The target is a serine protease from an unclassified Eggerthella, possibly a single domain of it.

Target sequence: MYQPSRHLSTFFIAGFQHYDGALVINQMSIGDSIELCPEPGNPYDPESIALYFNGVMIGYIPADQNSLASTLFHFGHRNILEYRILQVDKEAAPWKQVRVGLYVTDIRPR

Starting nanobody, numbered sequentially along the chain: EVQLVESGGGVVQPGGSLRLSCVASRITLSTKVMAWYRQTPGNQRDWLATIFPDGTTRYADSVKGRFTVSRDNAKNTVYLQMNSLRPEDTALYYCRDYQDNYWGQGTLVTVSS

The predicted pose of the binder on its target:
Amino acid sequence: MYQPSRHLSTFFIAGFQHYDGALVINQMSIGDSIELCPEPGNPYDPESIALYFNGVMIGYIPADQNSLASTLFHFGHRNILEYRILQVDKEAAPWKQVRVGLYVTDIRPR
Amino acid sequence: EVQLVESGGGVVQPGGSLRLSCVASRITLSTKVMAWYRQTPGNQRDWLATIFPDGTTRYADSVKGRFTVSRDNAKNTVYLQMNSLRPEDTALYYCRDYQDNYWGQGTLVTVSS
């Protein structure tokens, strides 16, 4: 039995300290959505996916976990993925400040 | 090389409008996440608006409802329409290619009576 949105994985945002997350971390709440933008031209990892919150870049999906999402985006299935904030901890080390959940959206007709 | 060139800045009275342009060369903007920032002396650059390749837009609360970001792919240009301008909007305005981390040189907007 599947729930309307199925949780697939969880990760801490990679590289959070290297982008503009500090500009928006005080606006983040559990359950908030994250925008994704694939970077197929990235010379270091063509499967990389940049993460944005409220239009501000906050890091990447960790490289060891980006292949599923990258593959689905490449074949045009972006509307079946949801990324939501699960944890925000301003007092943690930068690499543990924001945890995100990946979900598969139930896009079946209702 | 790759260049982002902002234009359209100037002096305007409070309540007025300006449209800024960001024209790119040697890079195609239609596939990029593009953003507008502004900076006052002695401060960090503040994010204002972002436009994604699929046309989705996001705005900082301070400009929501007054500023509109848009893209003209045929002209390889991103715009910032600024309405209801206030003296606190006085700043140097930059466009940015988030994915390749290119910045323009900025265009100055002064809002004063």

All structures and binding effects described here come from computation, not measurement.

Here is what T31N and T56I together are predicted to do to the starting binder: they lower its affinity sharply. Neither Thr31 in CDR1 nor Thr56 in CDR2 has a steady contact with the target, yet the mutant cannot be placed with confidence. The contacts do not explain the loss. The starting design remains the reference, the best design so far and the one on which the next mutant is built.

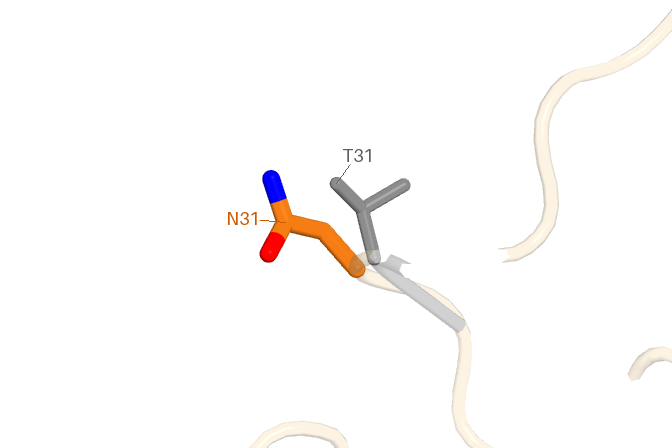
T31N, with no target residue near enough to draw; in the close-ups, old side chains are gray, new ones orange and target residues blue. These views use one predicted model apiece and draw its polar contacts as dashes; only those that persist from model to model count as bonds in the text.

It seems from the prediction that F52V and Y98G, when placed in the reference, are favorable to binding. In CDR2, Phe52 lies against the target's Tyr52 and Gly55, whereas the smaller valine meets Glu35 and Cys37. In CDR3, Tyr98 hydrogen-bonds to the target's Asp20 and Met57 backbone and rests on Tyr52, Val56 and Met57; glycine only grazes that surface.

The binder also shifts. Its framework Tyr37 trades a hydrogen bond to the target's Asp20 for one to the Asn54 backbone, and its Trp47 leaves Gly55 and Val56. The binder's Thr50 now touches the target's Glu35, and its Arg58 reaches Ser33. Removing two rings may permit a better seating, though we cannot credit either replacement separately. This mutant becomes the reference.

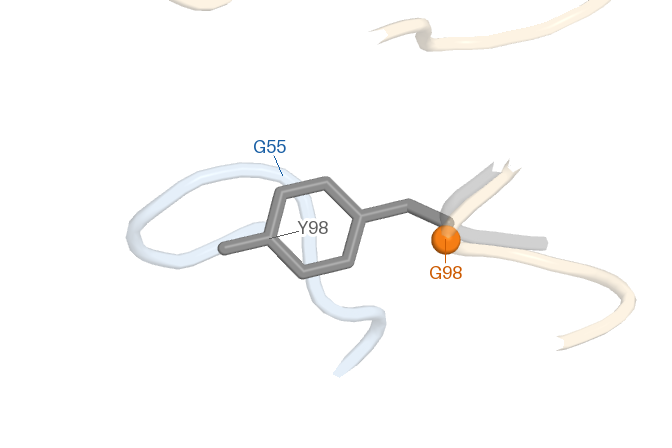
Y98G beside the target's Gly55, with the old binder laid onto the new pose.

It is T56W with Q99M that we evaluate next, and the result is predicted to bind far more tightly than the reference. In CDR2, Thr56 only brushes the target's Arg78, while tryptophan lies against both Glu35 and Arg78. In CDR3, methionine keeps the contact that Gln99 makes with the target's Tyr52. Elsewhere, the binder's Arg58 gains the target's Phe53 and its Val52 loses Cys37. A broad indole ring suits the aliphatic stems of charged residues, so Trp56 is a plausible source of the gain, although it is not tested alone. Both replacements are carried forward.

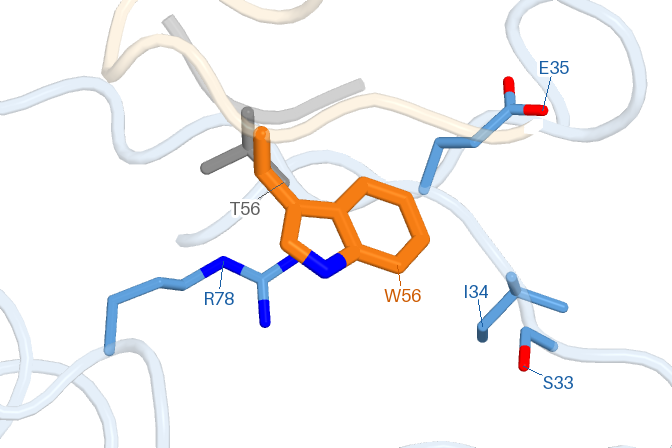
T56W with the target's Ser33, Ile34, Glu35 and Arg78.

Under T50P and R96F, the computed affinity moves steeply downward. Thr50 in CDR2 hydrogen-bonds to the target's Glu35 and to the Gly55 backbone; proline has no hydroxyl and only touches Glu35. In CDR3, phenylalanine gives up the hydrogen bond from Arg96 to the Gly55 backbone and leans on the target's Val56. The pose shifts, and the binder's Arg58 loses its packing against Glu35 and Phe53. Lost polar anchoring is a likely cause, and the reference stands.

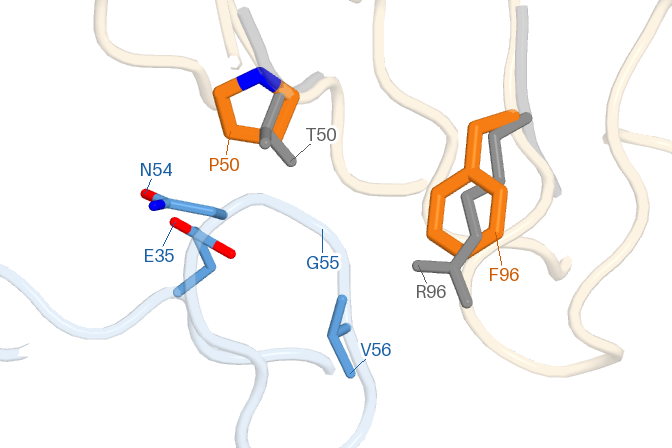
T50P and R96F near the target's Glu35, Asn54, Gly55 and Val56.

Here is what P53I is expected to do: it lowers affinity. Proline and isoleucine at this CDR2 position both touch the target's Cys37. The binder's Thr50 and Val52 gain packing on Gly55 and Cys37 respectively, but its Asp54 loses packing on the target's Arg78, and its Arg58 on Phe53. Proline restricts the backbone, and may hold the loop in a shape that serves these neighbors. Pro53 stays.

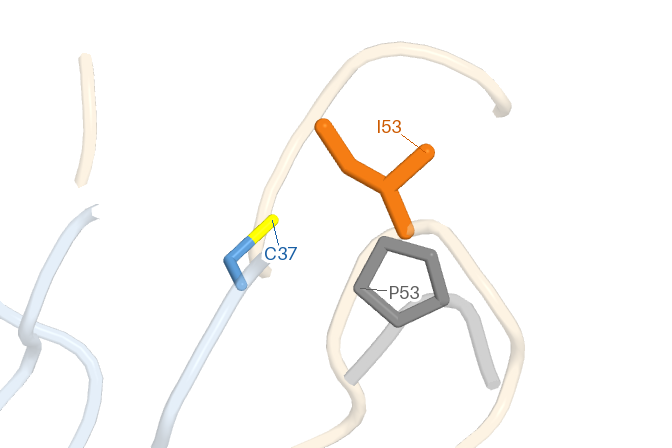
P53I next to the target's Cys37.

It seems that G98N, placed in the reference, is strongly unfavorable to predicted binding. The binder's Gly98 lightly touches the target's Tyr52, Gly55 and Met57, and with asparagine no reliable pose emerges. A residue with little contact is not necessarily free to vary. The current seating may leave no room for a side chain here, or may need a backbone shape that glycine adopts easily.

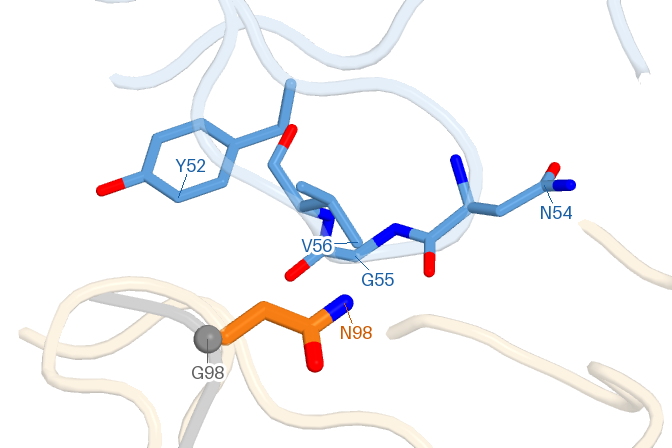
G98N laid onto the earlier pose, near the target's Tyr52, Asn54, Gly55 and Val56.

It is the return of two starting residues, G98Y and M99Q, that is evaluated now, and this mutant is predicted to bind far more loosely than the reference. Gly98 and Met99 both lie by the target's Tyr52, but the mutant has no dependable placement. Recall that Tyr98 makes extensive contacts in the starting pose. Its value may depend on that earlier arrangement, although the change at 99 could also contribute. Neither reversion is kept.

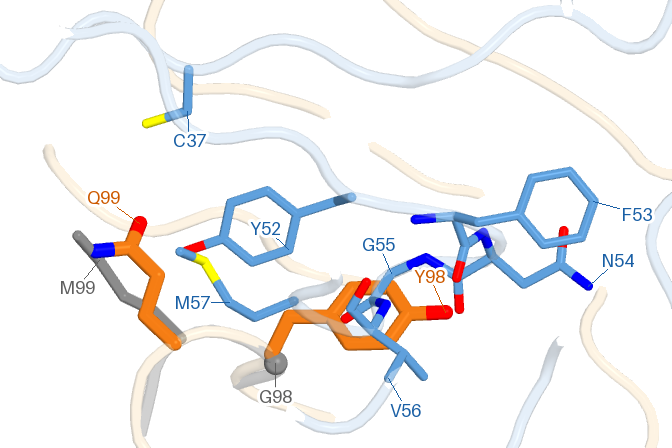
G98Y and M99Q laid onto the earlier pose, with the target's Cys37 and its stretch from Tyr52 to Met57.

Under T50I, the modelled affinity falls a long way, and the binder's position becomes uncertain. Isoleucine branches like threonine, but it is larger and has no hydroxyl. As this replacement comes alone, it shows that Thr50 matters, probably because a compact polar side chain can link the target's Glu35 with the Gly55 backbone.

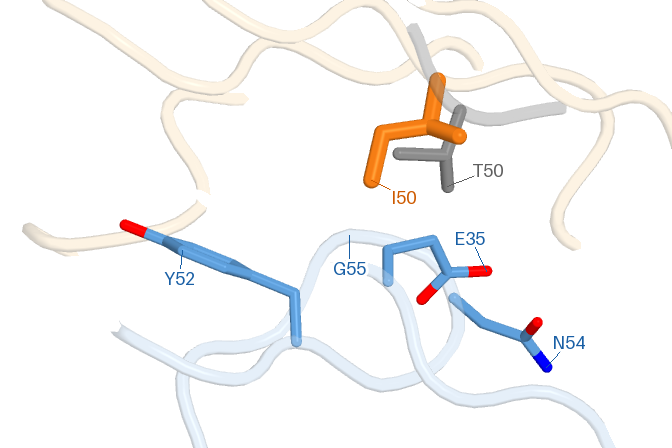
T50I among the target's Glu35, Tyr52, Asn54 and Gly55.

Here is what W56R does in the prediction: it lowers affinity greatly. Instead of covering the target's Glu35 and Arg78 as Trp56 does, the arginine forms a salt bridge with Asp20 in a shifted pose. The binder's Thr50 loses its hold on Glu35, and its Asp54 loses a salt bridge with Arg78. The new charge pair apparently cannot repay these losses, which supports the idea that tryptophan helps keep CDR2 seated.

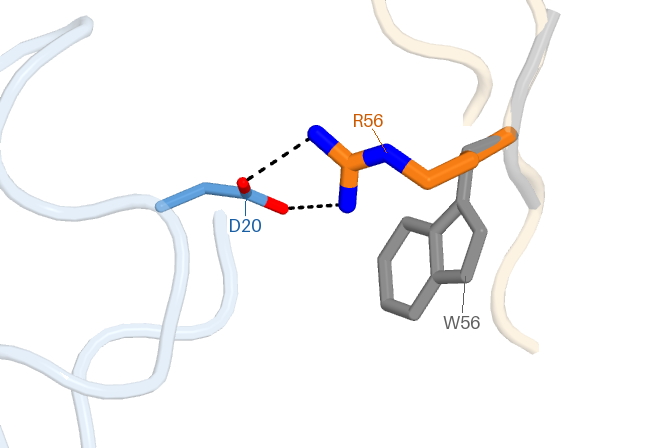
W56R and the target's Asp20, with the old binder laid onto the new pose.

It seems that T50I and G98Y together are very unfavorable to computed binding. The mutant removes the hydroxyl that bonds to the target's Glu35 and Gly55, and adds a ring where glycine skims Tyr52, Gly55 and Met57. No trustworthy pose results. T50I is already damaging alone, so we learn only that Tyr98 does not rescue it. The reference is unchanged.

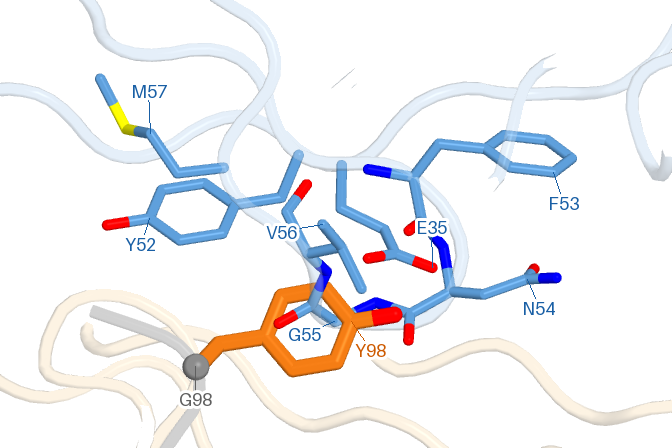
G98Y laid onto the earlier pose, with the target's Glu35 and its stretch from Tyr52 to Met57.

It is R96Y alone that comes next, and the resulting design is predicted to be a tighter binder than the reference. The binder's Arg96 hydrogen-bonds to the backbone of the target's Gly55; tyrosine instead rests against Gly55 and Val56. A flat ring can lie close to a glycine and cover a neighboring valine, which may be worth more than a bond from a flexible arginine. This also suggests that proline was the main problem in the T50P and R96F mutant, though phenylalanine is never tested alone. Tyr96 joins the reference.

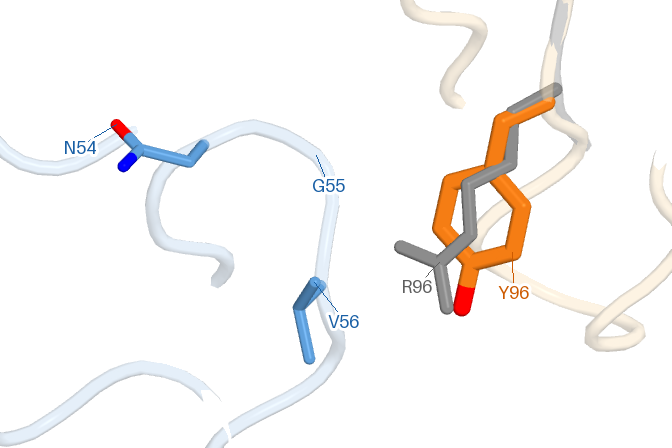
R96Y with the target's Asn54, Gly55 and Val56.

Under P53A and D54S, the expected affinity drops steeply. In CDR2, Pro53 touches the target's Cys37 and Asp54 forms a salt bridge with Arg78. Alanine loosens the backbone, serine removes the charge, and the mutant has no convincing pose. Either change could be responsible, and neither is kept.

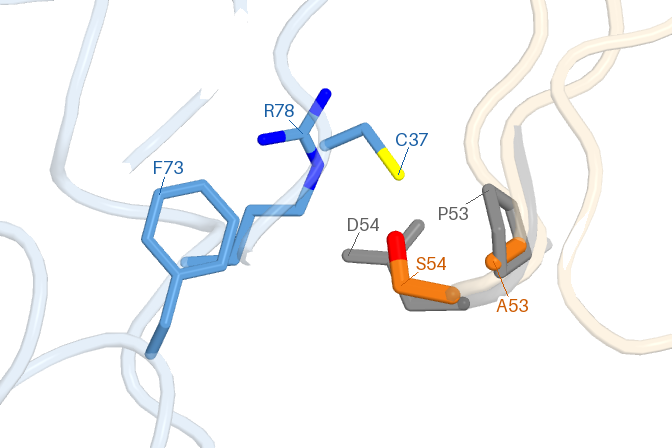
P53A and D54S laid onto the earlier pose, near the target's Cys37, Phe73 and Arg78.

Here is what T50N and V52E are predicted to do: they weaken binding severely. The binder's Thr50 bonds to the target's Glu35 and Gly55, while Val52 makes only glancing contact with Glu35, Leu36 and Arg78. The mutant cannot be positioned reliably. Asparagine is polar, but its geometry differs from threonine's, and a glutamate at 52 may be repelled by the target's Glu35. Both explanations remain inferences.

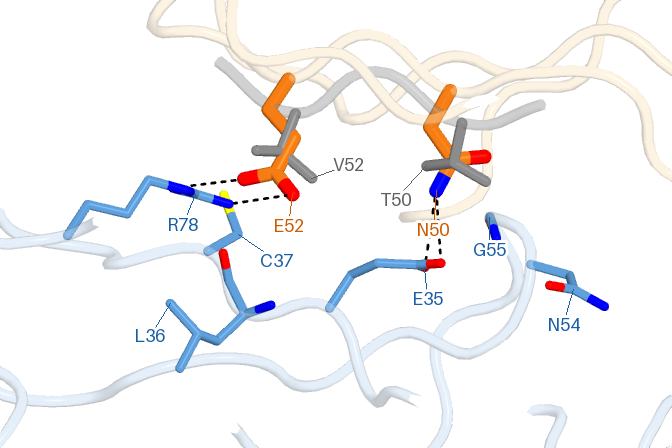
T50N and V52E among the target's Glu35, Leu36, Cys37, Asn54, Gly55 and Arg78.

It seems that W56Y and G98R, introduced into the reference, are highly unfavorable to modelled binding, and again the pose is uncertain. Tyrosine offers less surface than the binder's Trp56 for covering the target's Glu35 and Arg78. Arginine puts a long, charged chain where Gly98 lies close to the target's Tyr52, Gly55 and Met57. Since asparagine alone is poorly tolerated at 98, we cannot conclude that Tyr56 is at fault.

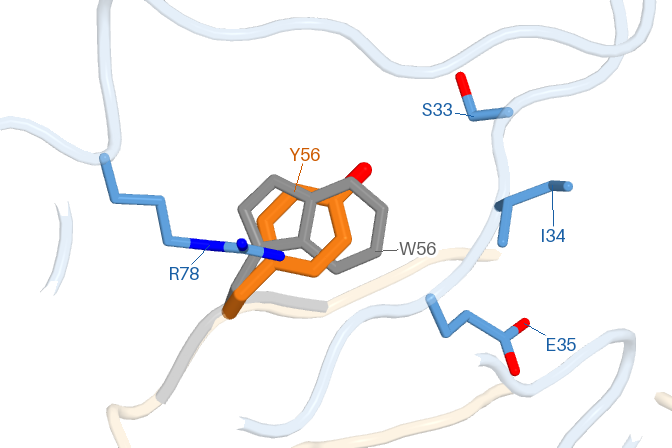
W56Y laid onto the earlier pose, with the target's Ser33, Ile34, Glu35 and Arg78.

It is T50G with W56F that is evaluated here, and the mutant is expected to bind much more loosely than the reference. Glycine at 50 makes no steady contact, so the hydrogen bonds to the target's Glu35 and Gly55 disappear. Phenylalanine at 56 only grazes the target's Ile34 and Glu35, without tryptophan's reach to Arg78. Both replacements take contact away from Glu35, which probably accounts for much of the loss.

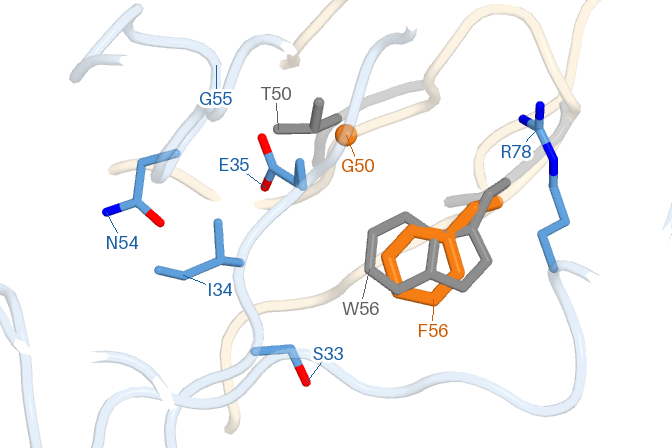
T50G and W56F near the target's Ser33, Ile34, Glu35, Asn54, Gly55 and Arg78.

Under V52R and R58Y, predicted affinity moves far downward. Arg52 reaches further than valine, hydrogen-bonding to the target's Leu36 backbone and touching Phe73. The cost appears to lie at 58 in CDR2. There, arginine forms a salt bridge with the target's Glu35, hydrogen-bonds to Asn54 and the Ser33 backbone, and lies along Ser33, Glu35 and Phe53. Tyrosine only touches Glu35 and bonds to the Leu36 backbone. The binder's Trp56 also leaves Glu35 for Asn79. The new contacts seem a poor exchange for this network, and the reference stands.

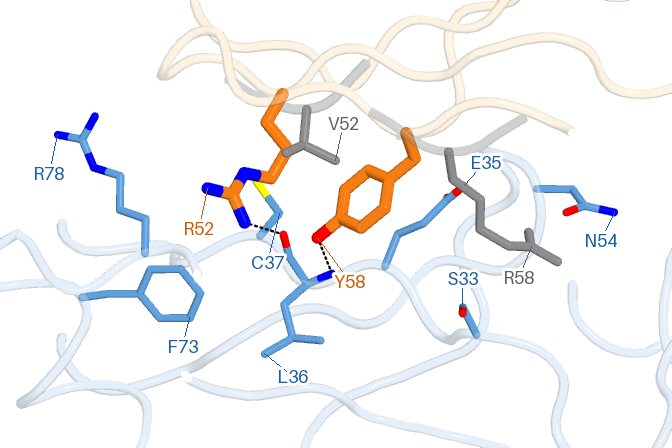
V52R and R58Y with the target's Ser33, Glu35, Leu36, Cys37, Asn54, Phe73 and Arg78.

Here is what D54E and Y96D do to computed affinity: they lower it greatly, leaving no credible pose. Glutamate keeps the charge with which the binder's Asp54 pairs with the target's Arg78, but lengthens the side chain. Aspartate at 96 replaces the ring on the target's Gly55 and Val56 with a short, charged group. That looks the more disruptive change, although the two cannot be separated.

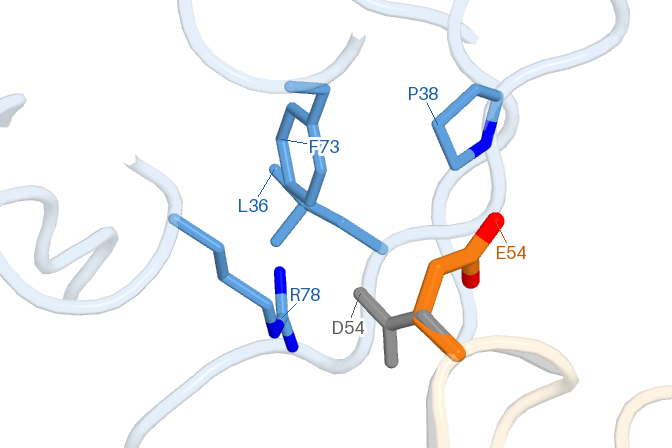
D54E laid onto the earlier pose, near the target's Leu36, Pro38, Phe73 and Arg78.

The best design overall is therefore the R96Y mutant, which carries F52V, T56W, R96Y, Y98G and Q99M. It is predicted to bind far better than the starting nanobody, with a confidently modelled interface.

Final sequence: EVQLVESGGGVVQPGGSLRLSCVASRITLSTKVMAWYRQTPGNQRDWLATIVPDGWTRYADSVKGRFTVSRDNAKNTVYLQMNSLRPEDTALYYCYDGMDNYWGQGTLVTVSS

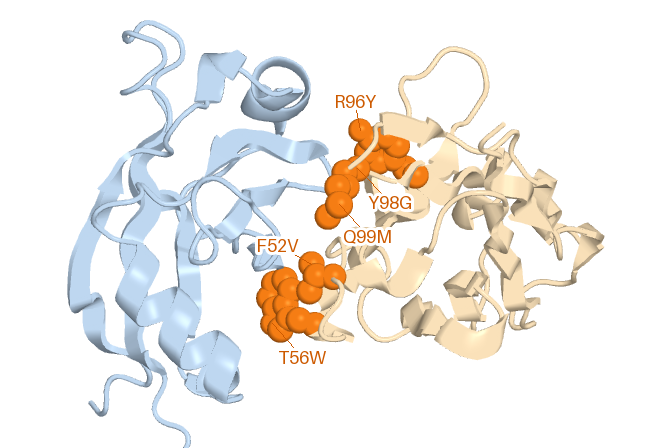
The final complex, with the target pale blue, the binder pale orange and the side chains that differ from the start as orange spheres.

The predictions favor a binder that surrounds the target's Glu35 and grips the neighboring Asn54–Gly55 loop. CDR2 carries most of this interface. It wants a small hydroxyl side chain, threonine, at 50 to link Glu35 and Gly55; a broad tryptophan at 56 across Glu35 and Arg78; and arginine at 58 to pair with Glu35 and bond to Ser33 and Asn54. Pro53 against the target's Cys37 and an acidic Asp54 opposite Arg78 complete the loop, with a small valine at 52.

In CDR3, the predictions favor tyrosine at 96 over the target's Gly55 and Val56, and glycine at 98. Met99 is retained, but its own contribution is unproven. In support, the binder's Val33 rests on the target's Cys37 and Tyr52, while framework Tyr37 and Trp47 hold Asn54.

In this pose, the predictions argue against replacing Thr50 or Pro53, putting arginine at 56, or adding a side chain at 98. Charged residues at 52, aspartate at 96, smaller rings at 56 and the loss of Arg58 also look unpromising, though that evidence comes only from paired replacements.